# Shaping a minibinder against a Lactobacillales beta-lactamase-related protein

The target was a beta-lactamase-related domain-containing protein from Lactobacillales, and the sequence used may represent one domain of it.

Target sequence: MYLSSKAEVIIKKIIGLYPESTLSIGTFYQEKLSWRVYGKNCRLNKEKLQNYEIGSLTKVFTAFYFIELFKEKVVTSQTKINEVVSDLPTKNYPTIGELLTHQSGYGYLIPLKLSDLIGIIKHKGICRYNPYESNMCADNVRKILIEKKIPTHRRRVYSNFGYAVLGLILSELEAKNYEECINAFSKKKLGLNHTNFGNTDLLPGYFRNKNYGNWQWLDCENNLGKATGGLRSNVVDMLKFSSKILAESTFLKQTESFSLMGMFKSRDGIWMKIGQTGTQLSVMMIDIENSSSAVVLVNCLNKYSVSLARELLLRAFEE

Starting minibinder: VTFEEVKELIKDLEPGLKKQIIALFVMNNQDLSPERIDELFDLADDDDDDDELDFYLSMIVRGI

Predicted starting complex, target first:
Amino acid sequence: MYLSSKAEVIIKKIIGLYPESTLSIGTFYQEKLSWRVYGKNCRLNKEKLQNYEIGSLTKVFTAFYFIELFKEKVVTSQTKINEVVSDLPTKNYPTIGELLTHQSGYGYLIPLKLSDLIGIIKHKGICRYNPYESNMCADNVRKILIEKKIPTHRRRVYSNFGYAVLGLILSELEAKNYEECINAFSKKKLGLNHTNFGNTDLLPGYFRNKNYGNWQWLDCENNLGKATGGLRSNVVDMLKFSSKILAESTFLKQTESFSLMGMFKSRDGIWMKIGQTGTQLSVMMIDIENSSSAVVLVNCLNKYSVSLARELLLRAFEE
Amino acid sequence: VTFEEVKELIKDLEPGLKKQIIALFVMNNQDLSPERIDELFDLADDDDDDDELDFYLSMIVRGI
Repeated sequence: MYLSSKAEVIIKKIIGLYPESTLSIGTFYQEKLSWRVYGKNCRLNKEKLQNYEIGSLTKVFTAFYFIELFKEKVVTSQTKINEVVSDLPTKNYPTIGELLTHQSGYGYLIPLKLSDLIGIIKHKGICRYNPYESNMCADNVRKILIEKKIPTHRRRVYSNFGYAVLGLILSELEAKNYEECINAFSKKKLGLNHTNFGNTDLLPGYFRNKNYGNWQWLDCENNLGKATGGLRSNVVDMLKFSSKILAESTFLKQTESFSLMGMFKSRDGIWMKIGQTGTQLSVMMIDIENSSSAVVLVNCLNKYSVSLARELLLRAFEE
Repeated sequence: VTFEEVKELIKDLEPGLKKQIIALFVMNNQDLSPERIDELFDLADDDDDDDELDFYLSMIVRGI
């Protein structure tokens, strides 16, 4: 992996400002994965990689599962929620495509209850306490789909609830919990052995250099909040995942389906996603034109990781 | 939860916690008027010395 002087300055700044944190960086180019791990002001020996909470990068896994279902003609981007989820009223529900692209008309989260806010107060904020911990279990998501008015405007609004609904659709199609679907998909289809919802080798998160542990997700029958941000992974698995997205680039271009991958296209044409949990931050960037990717994972919030990922991506093919 | 319930809930909380709850409520209630949004943030008492908290809240507000 080539590190520019600019990338090295950014790395030193992160590890200097956040000495309790671990930083994993990596690139993929021409079938080669390269990565480094840093912590305690130095580059670490990385024979055994640790996991991070990847937050909303989870949405890209959820979306990629649907891309495979589209290829298999199980459903299409035009399939409506009530064509798959049973016992819903006859209403004009959003499509899978509208959910994937944040054009469903649903809000950021479900309607908040007073108890959700009291939980934040009791735990003195969201660094330790997951505000999505238990409020999107499948029964509650179904109840909201039955009771909620169909949105009249379907403009772009980032929606965790929309991705919880995608998790429900997936569960109905596979007759399995969302977690089971993604675990099988990640391991069997993508060859990822360290991407799951568990706590094995999981780094705690830091805010202001204080340990806040990890966000928890309630062990209910089917916690669809996990579809929005529940995954844990390492830098090697994330680089492998990005290589699988790059391997689909011909299909995604021909069908104009990159917008369905749960990522955002930057002004310079780079596809990217940022994930955030209570204290951890993840960045994945994909350059289709150069068949390259960059990943940054860090167990603290900081304002330098996106620019670091971009610098890594710009140099990934110069080796 | 309602606008008035949120106002009552946060009125005696420390500023950082007020900001977190307001950010989450505003994000989840896209139909709030600008006047109501301003009213909530006026209750939060600005803390210009906390760049890390401000970054954290900006991430929550953007839903990334």

The site included a hydrophobic patch at target Leu114, Leu117 and Ile121, an exposed loop from Tyr108 to Leu112, and a strand carrying Ile274 and Gln276. The binder's first two helices covered the patch, helix 2 also met the loop, and helix 4 lay against the strand.

Substitutions always refer to the 64-residue binder, and residues numbered above 64 always belong to the target. All structures and binding effects here were computed, and none was measured in a laboratory. Each design was compared with its parent, the best design up to that point.

## Design 1

Leu9→Tyr/Glu52→Arg/Phe55→Ile/Tyr56→Gln mostly concerned helix 4. There, Glu52 had formed a salt bridge with Arg208, Phe55 had met Asn302 and Lys303, and Tyr56 had nestled among Ile126, Gln276, Gly278 and Leu301. Leu9, in helix 1, had covered the hydrophobic patch.

The design ranked lower. Tyr9 still covered the patch, but the other three positions lost steady contact, which probably explained the decline.

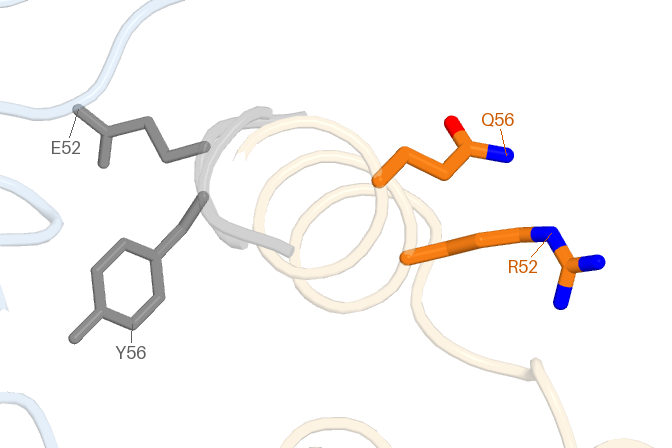
Tyr56→Gln and Glu52→Arg, with the parent overlaid on the new pose; close-ups show old side chains gray, new ones orange and target residues blue, though none is near enough here. Each close-up shows one of several predicted models, with close polar atoms joined by dashes; the text follows the consensus of the predictions, so the two can differ.

## Design 2

Asp50→Pro/Phe55→Tyr replaced two helix 4 residues, one paired with Arg208 and the other resting on Asn302 and Lys303.

The pair was predicted to be neutral and was not kept. Tyr55 retained its neighbours while Pro50 lost the salt bridge, suggesting that this charge pair contributed little.

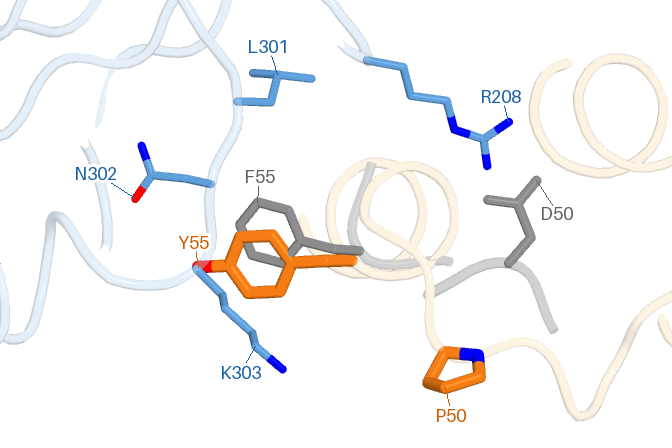
Phe55→Tyr and Asp50→Pro with target Arg208, Leu301, Asn302 and Lys303.

## Design 3

Before Met27→Val/Ile60→Phe, the helix 2 methionine had leaned on Tyr108 and the helix 4 isoleucine on Ile126.

This design was predicted to bind better and became the parent. Val27 still reached Tyr108. Phe60 kept Ile126, added Tyr132 and hydrogen-bonded through its backbone to Tyr108. The larger ring plausibly filled this partly aromatic surface better, although neither substitution was tested alone.

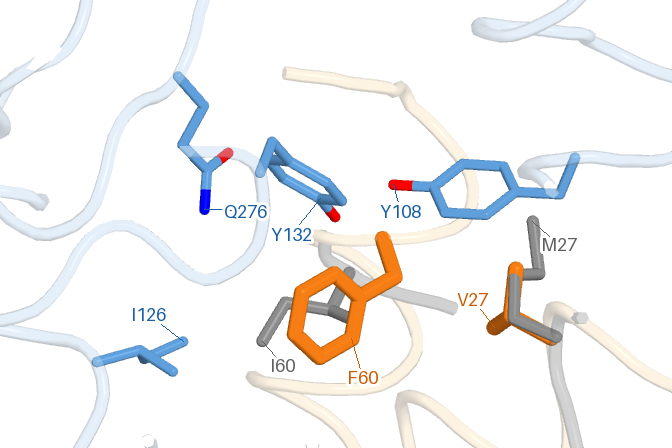
Ile60→Phe and Met27→Val with target Tyr108, Ile126, Tyr132 and Gln276.

## Design 4

Next came Leu9→Met/Gln20→Trp/Val27→Leu/Asn28→Ile. Leu9 had touched the patch and Val27 had touched Tyr108. Both amides had hydrogen-bonded to target backbone, Gln20 at Ile126 and Asn28 at Leu109 and Ile110.

The set was predicted to be severely damaging, and the binder could not be placed reliably. Lost hydrogen bonds were a possible cause, since an isoleucine side chain cannot make them.

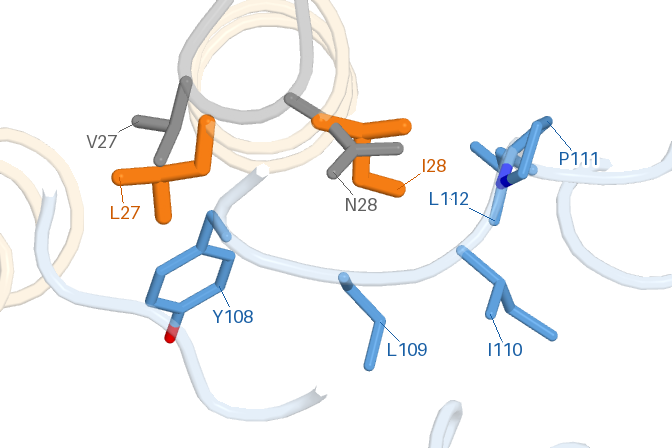
Asn28→Ile and Val27→Leu beside target Tyr108 through Leu112.

## Design 5

In Leu17→Phe/Leu24→Ala/Glu52→Gln/Gly63→Asn, the outgoing helix 2 leucines had contacted Lys124 and Leu112, respectively. Glu52 had only grazed Arg208, as Gly63 had Tyr158.

The result ranked far lower. Contacts nevertheless appeared, including hydrogen bonds from Gln52 to the backbone of Arg208 and Leu301. Ala24 traded Leu112 for Tyr132 and Phe60 left Ile126, so disturbed hydrophobic packing may have outweighed the gains.

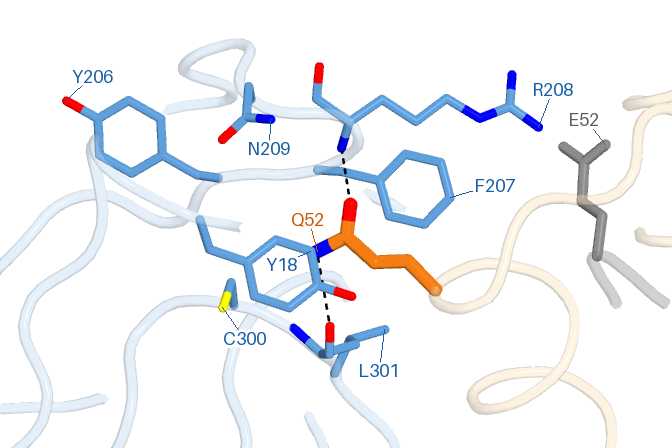
Glu52→Gln with target Tyr18, Phe207, Arg208 and Leu301, the parent overlaid on the new pose.

## Design 6

Val61→Trp/Ile64→Gln altered the binder's C-terminal end, where Val61 had lacked a steady partner and Ile64 had brushed Ile274.

The substitutions were predicted to be tolerated, and the parent stayed. Trp61 found no partner, while Gln64 met Phe264 and formed backbone hydrogen bonds with Lys273 and Ile274. The contacts did not explain the lack of benefit.

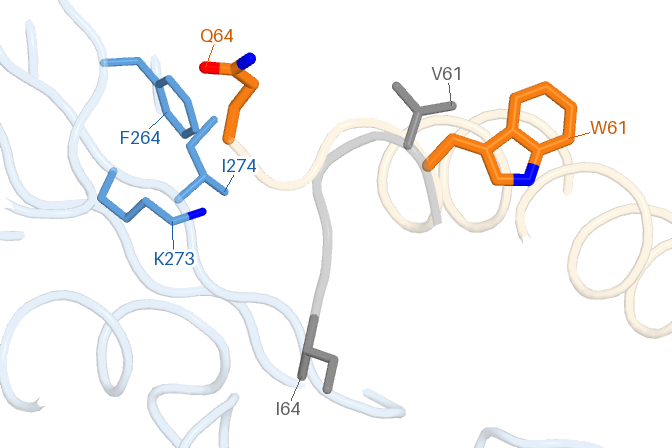
Ile64→Gln and Val61→Trp with target Phe264, Lys273 and Ile274, the parent overlaid on the new pose.

## Design 7

Gln20→Arg/Asn28→Ser/Glu52→Val/Val61→Ala replaced the two amides bonded to target backbone, plus two helix 4 residues with little or no contact.

Binding was predicted to be far worse, with no dependable pose. As in design 4, both amides had changed, hinting that their reach and hydrogen-bonding geometry mattered more than polarity alone.

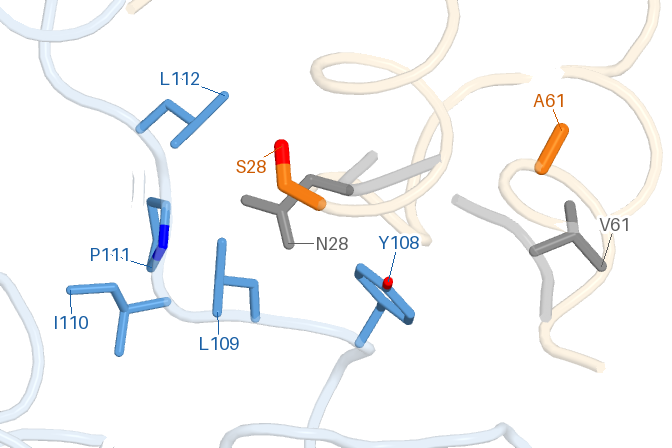
Asn28→Ser and Val61→Ala with target Tyr108 through Leu112.

## Design 8

Leu17→Val/Val26→Ile/Val61→Arg/Ile64→Met changed a leucine resting on Lys124, two valines without steady partners, and the terminal residue skimming Ile274.

Predicted to be beneficial, all four were carried forward. Met64 settled among Tyr132, Trp215, Trp217 and Gly229, its backbone hydrogen-bonding to target Ser56 and Gln276. Val17 added Ile121, Arg61 grazed Tyr158, and Ile26 made no steady contact. Flexible, sulfur-containing methionine suits aromatic pockets, making it a likely contributor, though its effect was not isolated.

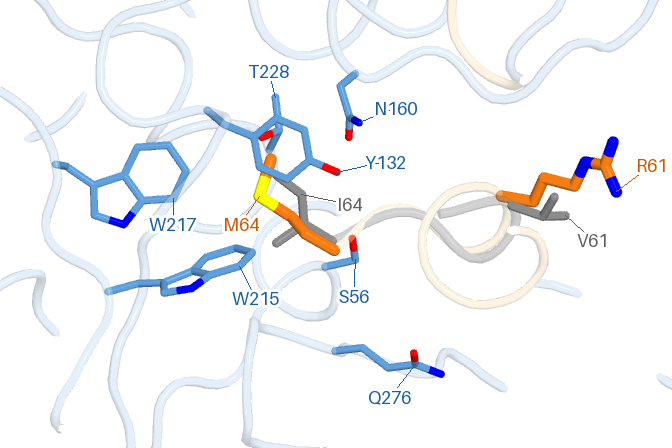
Ile64→Met and Val61→Arg with target Ser56, Tyr132, Trp215, Trp217 and Gln276.

## Design 9

Asp46→Ala/Ser58→Asn involved a loop residue and a helix 4 residue, neither in steady contact with the target.

The ranking was essentially unchanged, and the parent remained. Neither replacement engaged the target, as might be expected outside the interface.

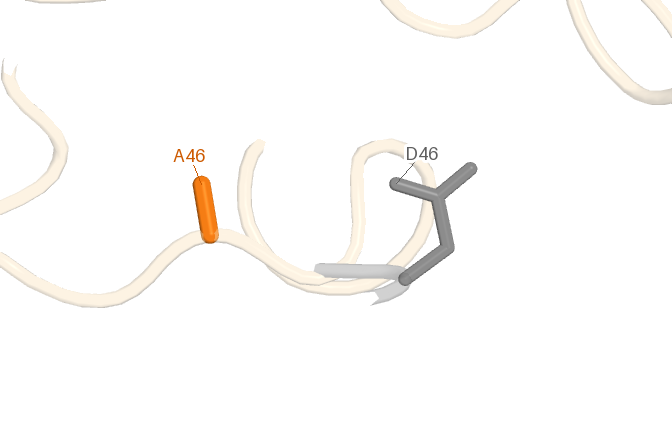
Asp46→Ala, with the parent overlaid on the new pose and no target residue near enough to draw.

## Design 10

Phe25→Tyr/Met59→Arg replaced a helix 2 ring at the edge of Leu112 and a helix 4 side chain lying against Ile126 and Gln276.

The predicted effect was neutral, so neither was kept. Tyr25 remained peripheral, while Arg59 met Leu301 and hydrogen-bonded to the backbone of Thr277 and Gly278. These bonds may have offset the lost packing.

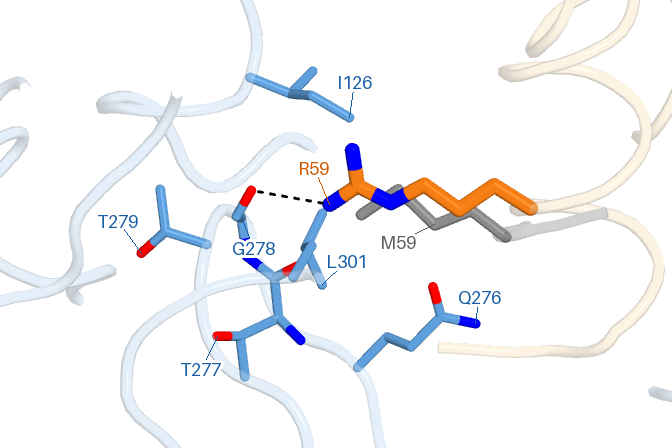
Met59→Arg with target Ile126, Gln276, Thr277, Gly278 and Leu301.

## Design 11

This design carried Ile10→Val/Met59→Arg/Arg62→Thr/Met64→Phe. Ile10 had lacked a partner, Met59 had touched Ile126 and Gln276, the Arg62 backbone had bonded to Tyr158, and Met64 had occupied the aromatic pocket.

It ranked level with the parent, which stayed. Arg59 repeated its hydrogen bonds, and Thr62 made only glancing contacts. Phe64 kept Tyr132, Trp215 and the bonds to target Ser56, so a ring could apparently stand in for methionine.

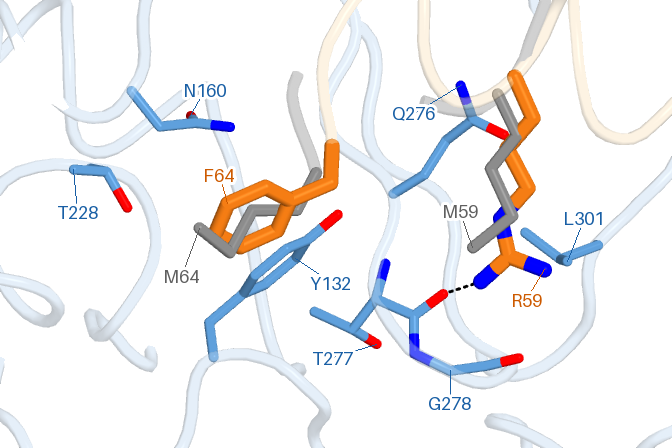
Met64→Phe and Met59→Arg with target Tyr132, Gln276, Thr277, Gly278 and Leu301.

## Design 12

With Leu9→Met/Met59→Gln/Arg61→Met/Arg62→Asn, the binder exchanged a leucine on the patch, the methionine against Ile126 and Gln276, and two arginines beside Tyr158.

The combination was predicted to be deleterious. Met9 lost Ile121, Gln59 lost Ile126, and both arginine positions left Tyr158, though hydrogen bonds formed to Thr277 and Lys273. Since other changes at 59 and 62 had been tolerated, thinner coverage of the patch or removal of Arg61 was a reasonable suspect.

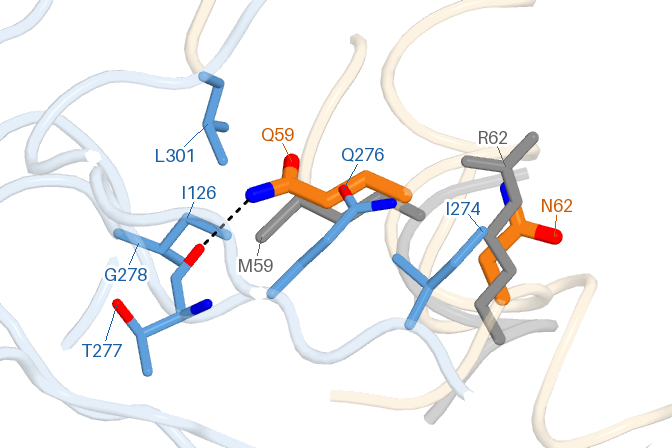
Met59→Gln and Arg62→Asn with target Ile126, Ile274, Gln276 and Thr277.

## Design 13

Val17→Leu/Val27→Met/Phe60→Ile/Met64→Ile restored four starting residues. Val17 had met Ile121 and Lys124, Val27 had met Tyr108, Phe60 had spanned Tyr108, Ile126 and Tyr132, and Met64 had filled the pocket.

The design ranked far below its parent. The pose shifted, Leu17 lost Ile121, Ile60 only skimmed Tyr108, and Ile64 lay outside the pocket on Ile274. This suggested that the four positions, as a group, underlay the earlier gains.

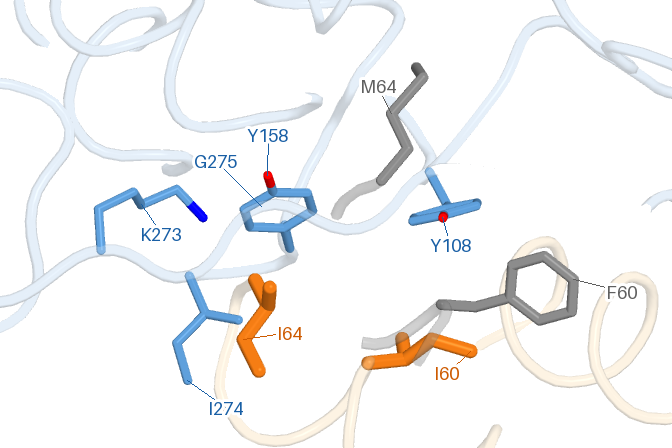
Met64→Ile and Phe60→Ile with target Tyr108, Tyr158 and Ile274, the parent overlaid on the new pose.

## Design 14

Val17→Ile/Met59→Arg/Arg62→Tyr/Met64→Phe revisited the valine on Ile121 and Lys124, the methionine on Ile126 and Gln276, the arginine bonded to Tyr158, and the pocket residue.

These were predicted to be tolerated but were not adopted. Ile17 kept both partners, Arg59 bonded to Thr277, and Tyr62 lost steady contact. Phe64 now lay on Ile274 and Gln276, away from the aromatic residues, so filling the pocket was apparently not essential.

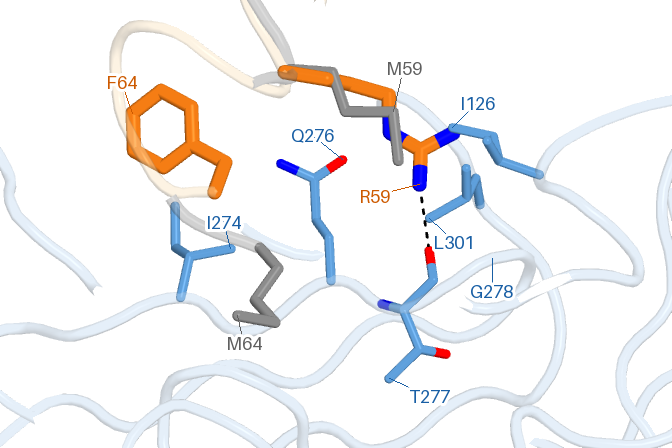
Met64→Phe and Met59→Arg with target Ile126, Ile274, Gln276 and Thr277, the parent overlaid on the new pose.

## Design 15

Before Ile21→Lys/Leu24→Trp/Val27→Met/Phe55→Met, Ile21 had sat among Leu117, Ile120 and Ile121. The other three had touched Leu112, Tyr108 and Leu301, respectively.

The binder was predicted to bind much worse, and no trustworthy pose emerged. A charge facing the hydrophobic patch or a bulky ring beside Leu112 could have disrupted the fit of helix 2.

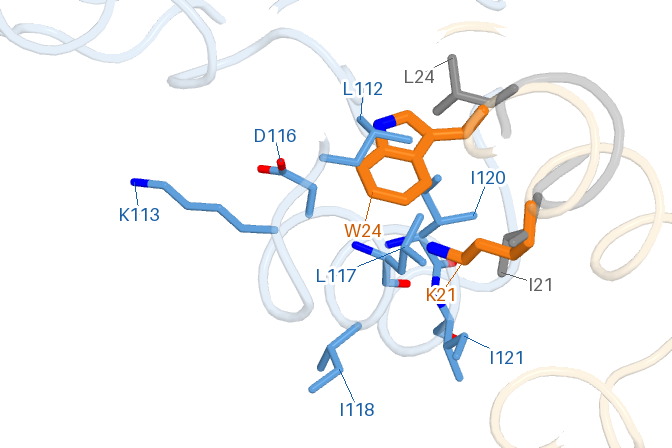
Leu24→Trp and Ile21→Lys, laid onto the parent's pose, with target Leu112, Leu117, Ile120 and Ile121.

## Design 16

Val1→Trp/Val17→Tyr/Asn28→Val/Met64→Tyr spanned the chain. Val1 had bonded backbone to backbone with Leu112 and touched the patch, Val17 had met Ile121 and Lys124, Asn28 had held Leu109 and Ile110, and Met64 had sat in the pocket.

The set was predicted to be strongly deleterious, leaving the binder's placement uncertain. Crowding by three aromatic rings or loss of the Asn28 hydrogen bonds might have been responsible.

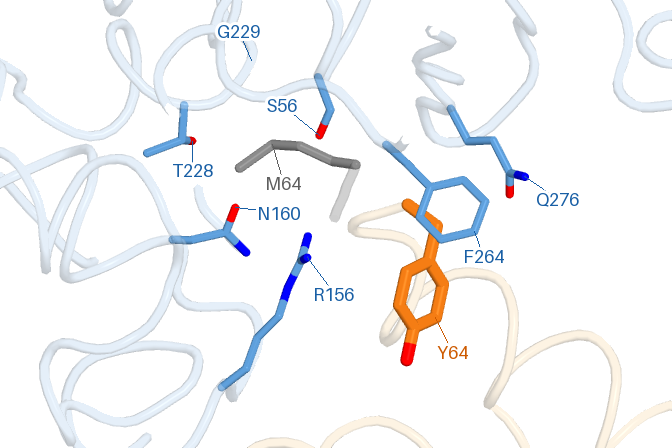
Met64→Tyr, laid onto the parent's pose, with target Ser56, Asn160, Thr228, Gly229 and Gln276.

## What the target wants from a binder

Design 8 was the best overall, ranking far higher than the start with a confidently predicted interface. It carried Leu17→Val/Val26→Ile/Met27→Val/Ile60→Phe/Val61→Arg/Ile64→Met.

Final sequence: VTFEEVKELIKDLEPGVKKQIIALFIVNNQDLSPERIDELFDLADDDDDDDELDFYLSMFRRGM

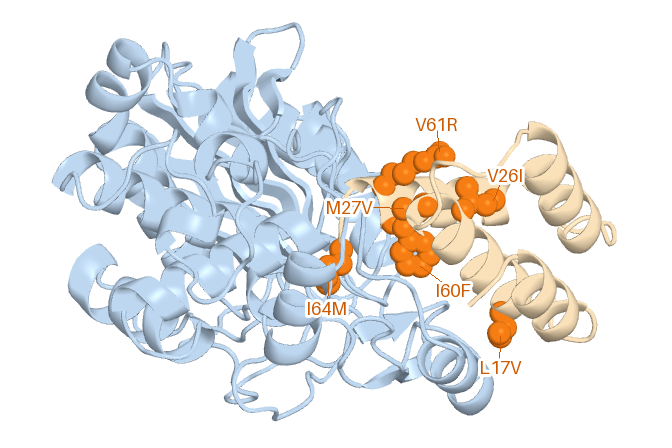
The final complex, with the target pale blue, the binder pale orange and side chains that differ from the start as orange spheres.

The predictions favored aliphatic side chains at binder positions 1, 9, 13, 21 and 24, covering the target from Leu112 to Ile121, with valine or isoleucine at 17 and valine at 27. They also favored keeping the amides Gln20 and Asn28 against exposed target backbone. In helix 4, the higher-ranked designs had aromatic rings at 55, 56 and 60, with Phe60 bridging Tyr108, Ile126 and Tyr132. Position 59 accepted methionine or arginine, and position 64 accepted methionine in the aromatic pocket or phenylalanine with less consistent placement.

The predictions disfavored designs that replaced the two amides, put a charge at 21, greatly resized Leu24 or stripped rings from helix 4. Added polar contacts did not reliably help. Because every design combined substitutions, these preferences for individual positions remain inferences.